The target is shikimate kinase from Pseudomonadota: MLIYFIGPGGAGKTTTAKILSAQFGFDYYDLDEYFMQREGDIAQYIIQNGYKKYAVRNIQLFMQLQRKYDLNKIMIIVCSSGFMTYPDDTDQDYIKIKDEIENHIFTFLMLPSLVLEKCVQEIVVRQMSRAYLNPVLTKEELKIRQRFKLYSSLRCQVILTNQIPDQVAANVKKILDRLNKG

The starting design is a 73-residue minibinder: SKLQYSEAELEAILDANAEIFNRLGMIHVGGGYTPEQLLREILKAVASVAKARGLNPADEKAFAKVAVRDYLV

This is the structural model for those sequences.
Amino acid sequence: MLIYFIGPGGAGKTTTAKILSAQFGFDYYDLDEYFMQREGDIAQYIIQNGYKKYAVRNIQLFMQLQRKYDLNKIMIIVCSSGFMTYPDDTDQDYIKIKDEIENHIFTFLMLPSLVLEKCVQEIVVRQMSRAYLNPVLTKEELKIRQRFKLYSSLRCQVILTNQIPDQVAANVKKILDRLNKG
Amino acid sequence: SKLQYSEAELEAILDANAEIFNRLGMIHVGGGYTPEQLLREILKAVASVAKARGLNPADEKAFAKVAVRDYLV
Repeated sequence: MLIYFIGPGGAGKTTTAKILSAQFGFDYYDLDEYFMQREGDIAQYIIQNGYKKYAVRNIQLFMQLQRKYDLNKIMIIVCSSGFMTYPDDTDQDYIKIKDEIENHIFTFLMLPSLVLEKCVQEIVVRQMSRAYLNPVLTKEELKIRQRFKLYSSLRCQVILTNQIPDQVAANVKKILDRLNKG
Repeated sequence: SKLQYSEAELEAILDANAEIFNRLGMIHVGGGYTPEQLLREILKAVASVAKARGLNPADEKAFAKVAVRDYLV
């Protein structure tokens, strides 16, 4: 069983994957960690090579993780927060890959809410110890406002993360059991 | 991972963040900048702050990495 977690930064994707791994023995890969193990720091890579080359390389590394999938195992790929948000012309295969992820039965979009302003509140509050750095808006608020329309348009299963992490993980497991066993 | 920052480095990070907000405007989502345009504006803001603060090239590079991580990753 191959599972995708997509959605904004701060939505609880990696935390949920870790809980599911600890409770049920699922394997998981964080795409950002996988990138950094192979290519070094992501921010430095972007500065040196530009955003397009980063996005292309990240797509290639996503496909390498897909090839690690063993049909006898349960594996979660935690996608980069921006993975579904690259320009459509980033790579000739990118639209096909987005369609594959969006149409996959075990893809979970992790969002605090379906309402933009509630998502902003949840993500900003979770990082609120940092709000003194910018009294108008935080950098996380800018990213979620920029990307929310894209996230809300996706046709995959939504997991609301405005709950305690153990409950979010339990909700994912309940849906997996339903889809896998009928 | 987080870098360790001196007091001067923290102030330069705050100045760069403020300049990025000013250059891009607050919340022009849905019709805003491409990732490449945002990268260019981030690097311009970091360079401007580094010049104003007299930062050496290593400190400027560290700030660029933080800003890119914060806005593009």

The site includes a largely hydrophobic patch formed by target I42, A43, I46, I47 and Y51, with D41, Q44, G50 and K52 around it. It also takes in a helical stretch from P135 to R147, where L142 lies among basic and polar residues such as K139, K143 and Q146. The binder is built from three helices.

All structures and binding outcomes here come from computation, not measurement. Each trial makes one mutation in the reference, the best design so far, which is initially the starting design. Mutations are always in the binder.

Trial 1. What does E36→V do in helix 2?

Prediction: The variant ranks far lower. E36 packs against target Y51 and hydrogen-bonds to the backbone of Y51 and K52. With valine, no reliable binding pose emerges. Its side chain cannot accept hydrogen bonds, so losing that attachment is a likely cause.

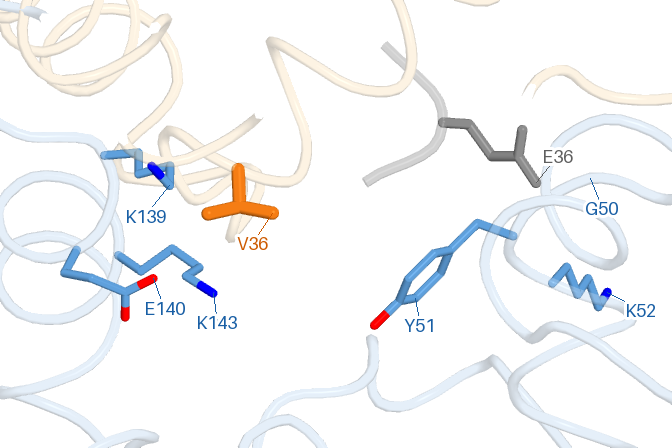
E36→V laid onto the reference pose near target G50, Y51 and K52, with the old side chain gray, the new one orange and target residues blue. Dashes in these pictures mark polar contacts in a single prediction; a bond that most other predictions lack is treated as absent in the text.

Trial 2. How does the design respond to A58→E in helix 3?

Prediction: Its rank is essentially unchanged, so the reference stays. Neither alanine nor glutamate keeps in contact with the target, which probably leaves the added charge in solvent. Elsewhere, binder Y33 picks up packing against target Q146, without evident benefit.

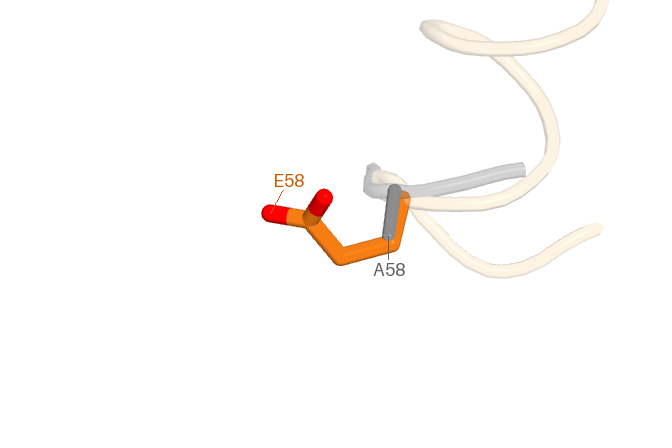
A58→E, with no target residue near enough to show.

Trial 3. What follows from V29→M in helix 1?

Prediction: The two designs rank about level. V29 has no lasting target contact in this pose, and the longer, more flexible methionine finds none either. Extra hydrophobic reach seems to offer little without a surface to settle on.

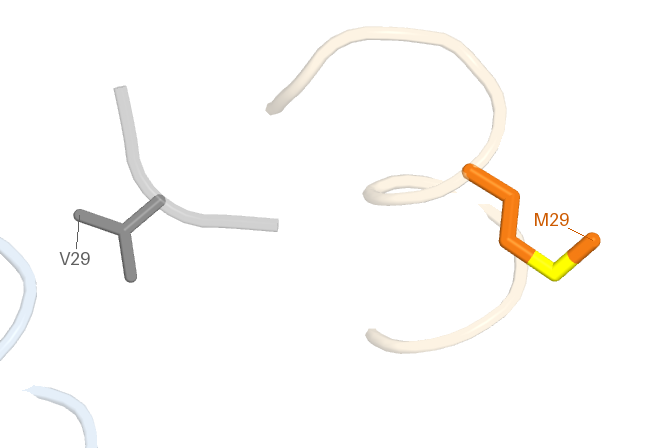
V29→M, with the old binder laid onto the new pose and no target residue in range.

Trial 4. And what about V29→G?

Prediction: Again the rank hardly moves. Glycine makes no steady contact, although binder F21 now packs against target K139 and binder H28 against Q146. Glycine usually costs a helix some stability, yet no penalty shows here. In this pose, position 29 accepts both a longer side chain and none at all.

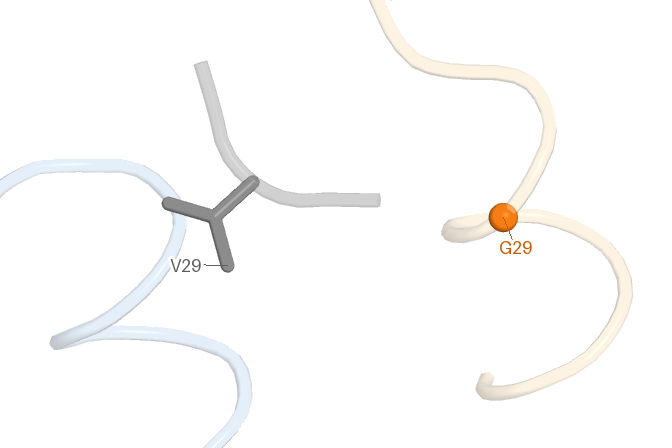
V29→G, with the old binder laid onto the new pose and no target residue nearby.

Trial 5. How does E36→W fare?

Prediction: It ranks far below the reference, and no dependable pose is found. Tryptophan offers a broad ring that could in principle pack against target Y51, but it cannot accept the backbone hydrogen bonds that glutamate does. Since small valine fares poorly too, bulk alone is unlikely to be the explanation.

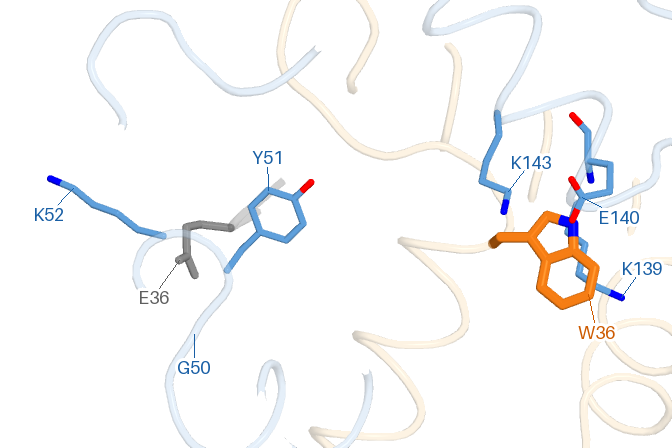
E36→W laid onto the reference pose, with target G50, Y51 and K52 among the residues drawn.

Trial 6. What is the effect of A64→V in helix 3?

Prediction: The ranking stays about where it was. Alanine only grazes target I47, whereas valine packs against it, a natural pairing of branched hydrophobic side chains. Meanwhile, binder K65 loses its packing against target Q44. The gain and loss may offset each other, and the mutation is not kept.

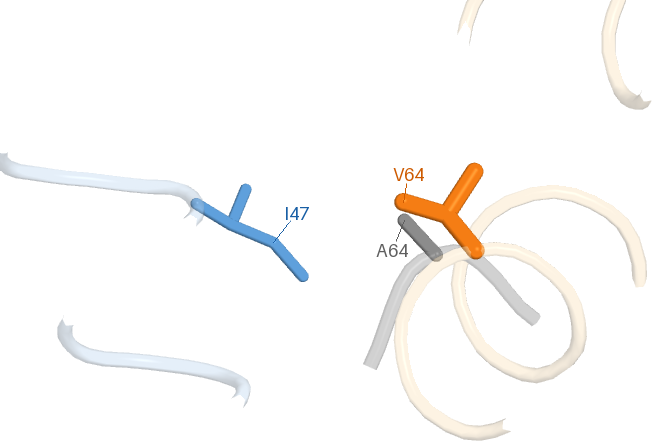
A64→V beside target I47.

Trial 7. What happens with V73→A, in the loop at the binder's C-terminus?

Prediction: This design ranks lower. V73 packs against target I42, and its backbone hydrogen-bonds to target S81. Alanine has neither contact, and its backbone bonds to target K143 instead. A lone methyl group is probably too small to cover I42 as valine does.

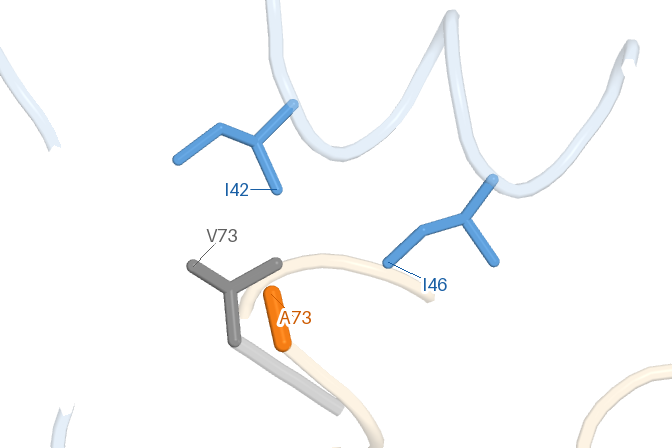
V73→A with target I42 and I46.

Trial 8. Where does A64→R leave the design?

Prediction: It ranks far higher and becomes the reference. Like alanine, arginine only brushes target I47, so its own contacts do not explain the result.

The pose shifts, however. In helix 1, binder E11 and D15 form salt bridges with target K139, and binder H28 packs against target Q146. Binder F21 leaves target T138, and the backbone of binder V73 lets go of target S81. The benefit may come from the new pose and its charge pairing, though how arginine brings that about is unclear.

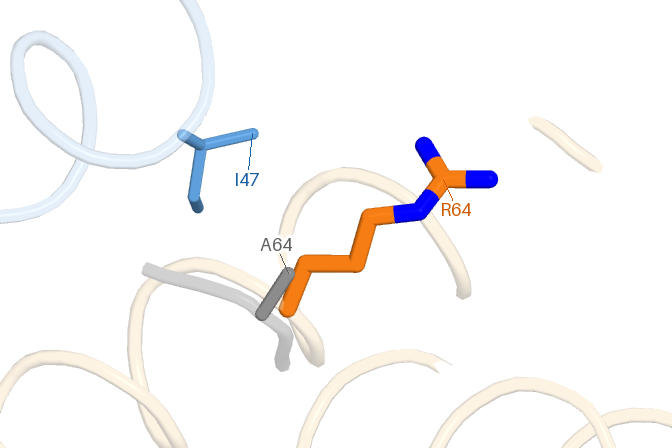
A64→R beside target I47.

Trial 9. With R64 in place, what does E36→Y do?

Prediction: The design drops far down the ranking. In the reference, E36 packs against target G50 and Y51 and still bonds to the backbone of Y51 and K52. The tyrosine variant has no trustworthy pose. Its hydroxyl can form hydrogen bonds, but a neutral group at the tip of a rigid ring appears to be a poor substitute for a carboxylate.

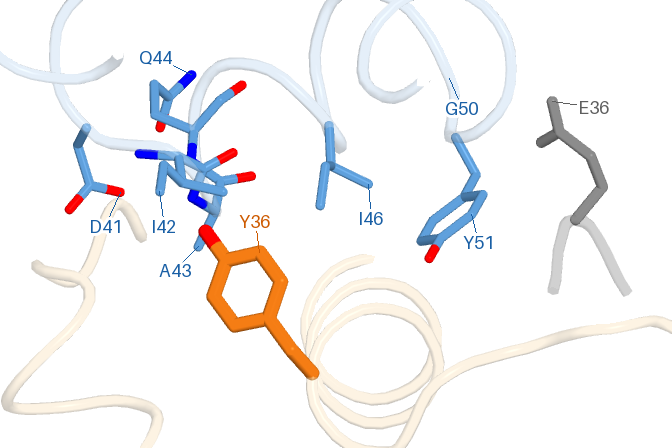
E36→Y laid onto the reference pose, with target residues including I46, G50 and Y51.

Trial 10. What comes of E36→D?

Prediction: The variant ranks higher and takes over as the reference, keeping R64. Aspartate preserves the hydrogen bonds to the backbone of target Y51 and K52, along with the packing on Y51, though not that on G50. Elsewhere, binder L14 gains packing against target K139, binder N22 against L142, and binder L39 against G50.

A carboxylate is well suited to backbone NH groups. Holding it on a shorter, less flexible side chain may preserve those bonds while letting the binder sit more snugly.

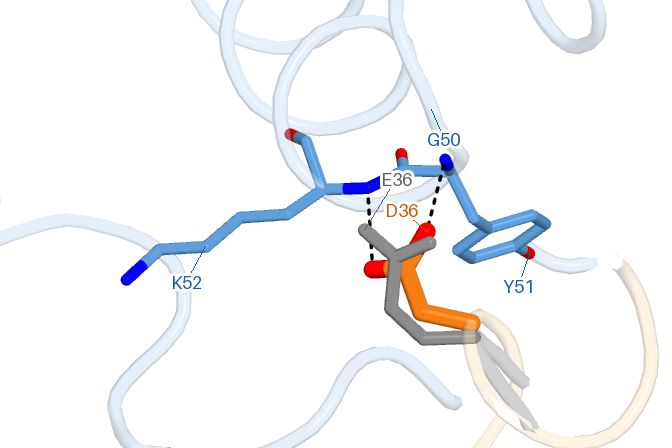
E36→D with target G50, Y51 and K52.

Trial 11. Does L14→I in helix 1 change the picture?

Prediction: There is no clear change in rank, and leucine stays. L14 packs against target K139, presumably along the lysine's hydrocarbon stem, while isoleucine scarcely reaches it. Binder N22 gains a hydrogen bond to the backbone of target L137, and binder D15 loses its packing on target P135. Close packing at position 14 seems dispensable.

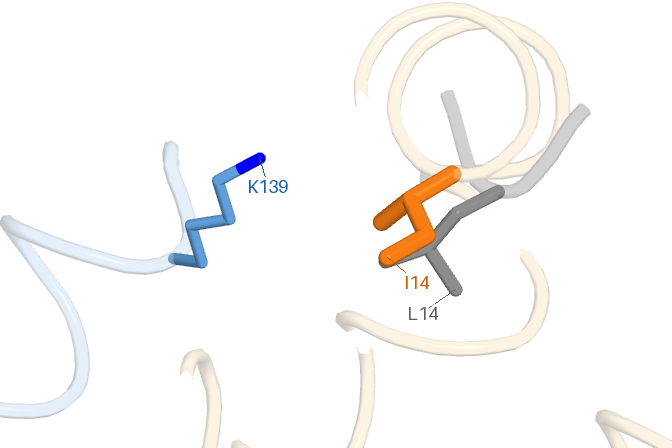
L14→I next to target K139.

Trial 12. What results from D70→Q in helix 3?

Prediction: It ranks on a par with the reference and is not carried forward. Neutral glutamine gives up aspartate's salt bridge with target K139, but still packs against that lysine and keeps the hydrogen bond from its own backbone to target K143.

Binder E11 and L14 also lose their contacts with K139, and binder D15 its packing on target P135. Binder R69 gains a salt bridge with target D41, which may compensate. The charge at position 70 does not appear essential.

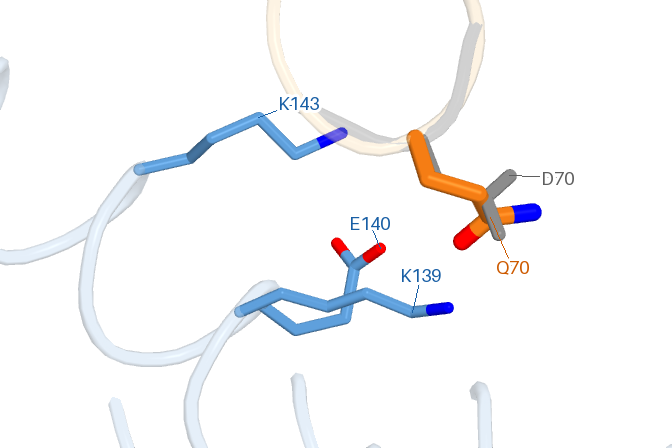
D70→Q with target K139, E140 and K143.

Trial 13. How does V68→K in helix 3 turn out?

Prediction: The result is a far lower rank, with no well-supported pose. V68 nestles against target A43, I46 and I47 in the hydrophobic patch. Lysine would bring a long, charged side chain into that nonpolar space, and the cost of crowding it in and stripping away its water plausibly disrupts the interface.

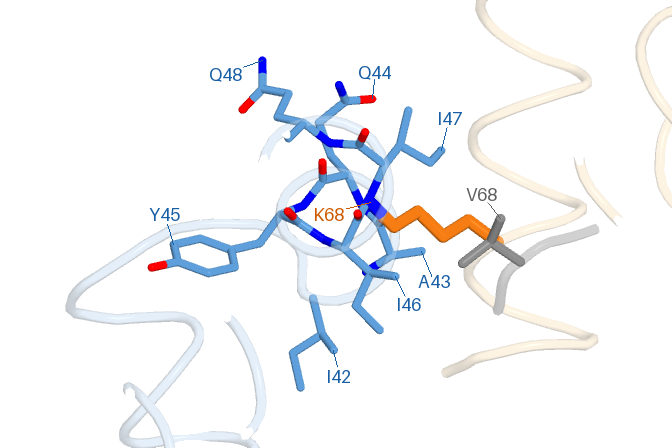
V68→K laid onto the reference pose, with target residues including A43, I46 and I47.

Trial 14. What about L72→R, near the end of helix 3?

Prediction: Arginine ranks far lower than leucine. L72 packs against the ring of target Y51, whereas R72 forms a salt bridge with target D32 instead. Binder L14 also loses its packing on target K139. The new charge pair apparently cannot make up for the lost hydrophobic contact.

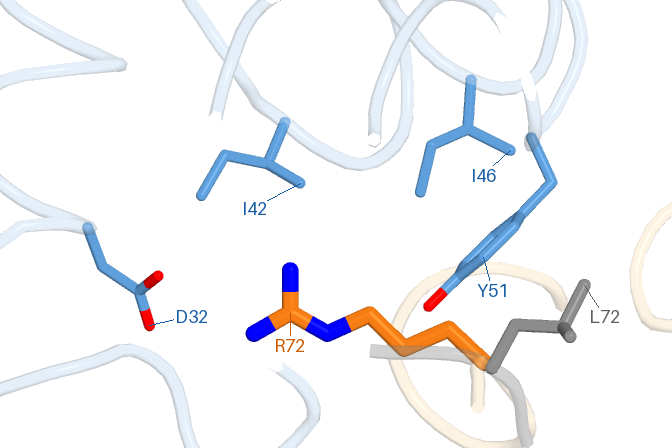
L72→R with target D32, I42, I46 and Y51.

Trial 15. What does M26→T do in helix 1?

Prediction: The mutation sends the design far lower in rank. M26 packs against target L142, but the shorter, more polar threonine holds no steady contact. The pose shifts, taking away the salt bridge from binder E11 to target K139, the packing of binder L14 on K139, and that of binder D15 on target P135. This suggests that methionine's reach to L142 helps hold helix 1 in position.

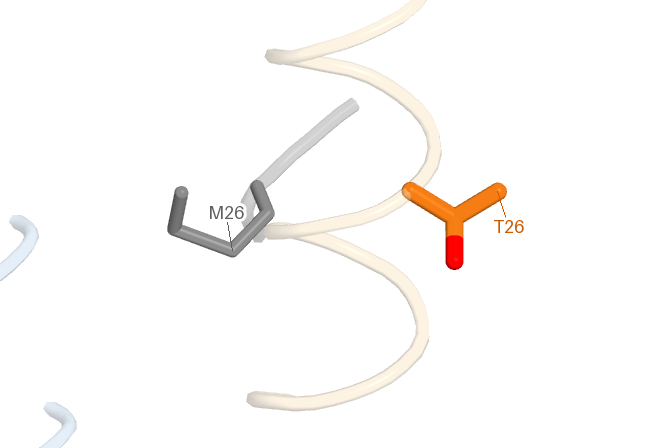
M26→T, with the old binder laid onto the new pose and no target residue close enough to draw.

The best design overall is that of trial 10, carrying A64→R and E36→D. It ranks far higher than the starting design, and its interface is predicted with confidence.

Its sequence is: SKLQYSEAELEAILDANAEIFNRLGMIHVGGGYTPDQLLREILKAVASVAKARGLNPADEKAFRKVAVRDYLV

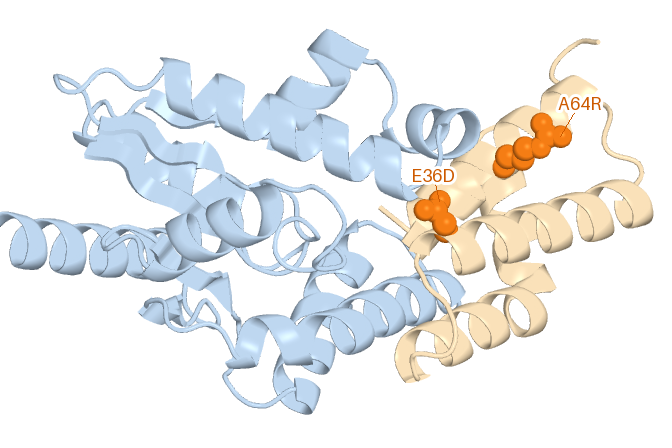
The whole final complex, with the target pale blue, the binder pale orange and the side chains that differ from the start as orange spheres.

Against this target, the predictions favor a carboxylate at binder position 36, facing the backbone of target Y51 and K52, with aspartate ahead of glutamate. They also favor hydrophobic side chains at the main packing positions: V68 against target A43, I46 and I47, L72 against Y51, V73 against I42, and M26 against L142. Arginine is preferred at position 64, apparently through an indirect effect on the pose, in which acidic E11 and D15 of the binder pair with target K139.

Binder positions 14, 58 and 70 tolerate the mutations tried. So does position 29, but only the earlier pose was tested, and in the final design V29 packs against target L142, R145 and Q146.

The changes to avoid, by these predictions, are valine or an aromatic ring at position 36, a long basic side chain at 68 or 72, even one that finds a salt bridge, and side chains too short to reach the target at 26 or 73.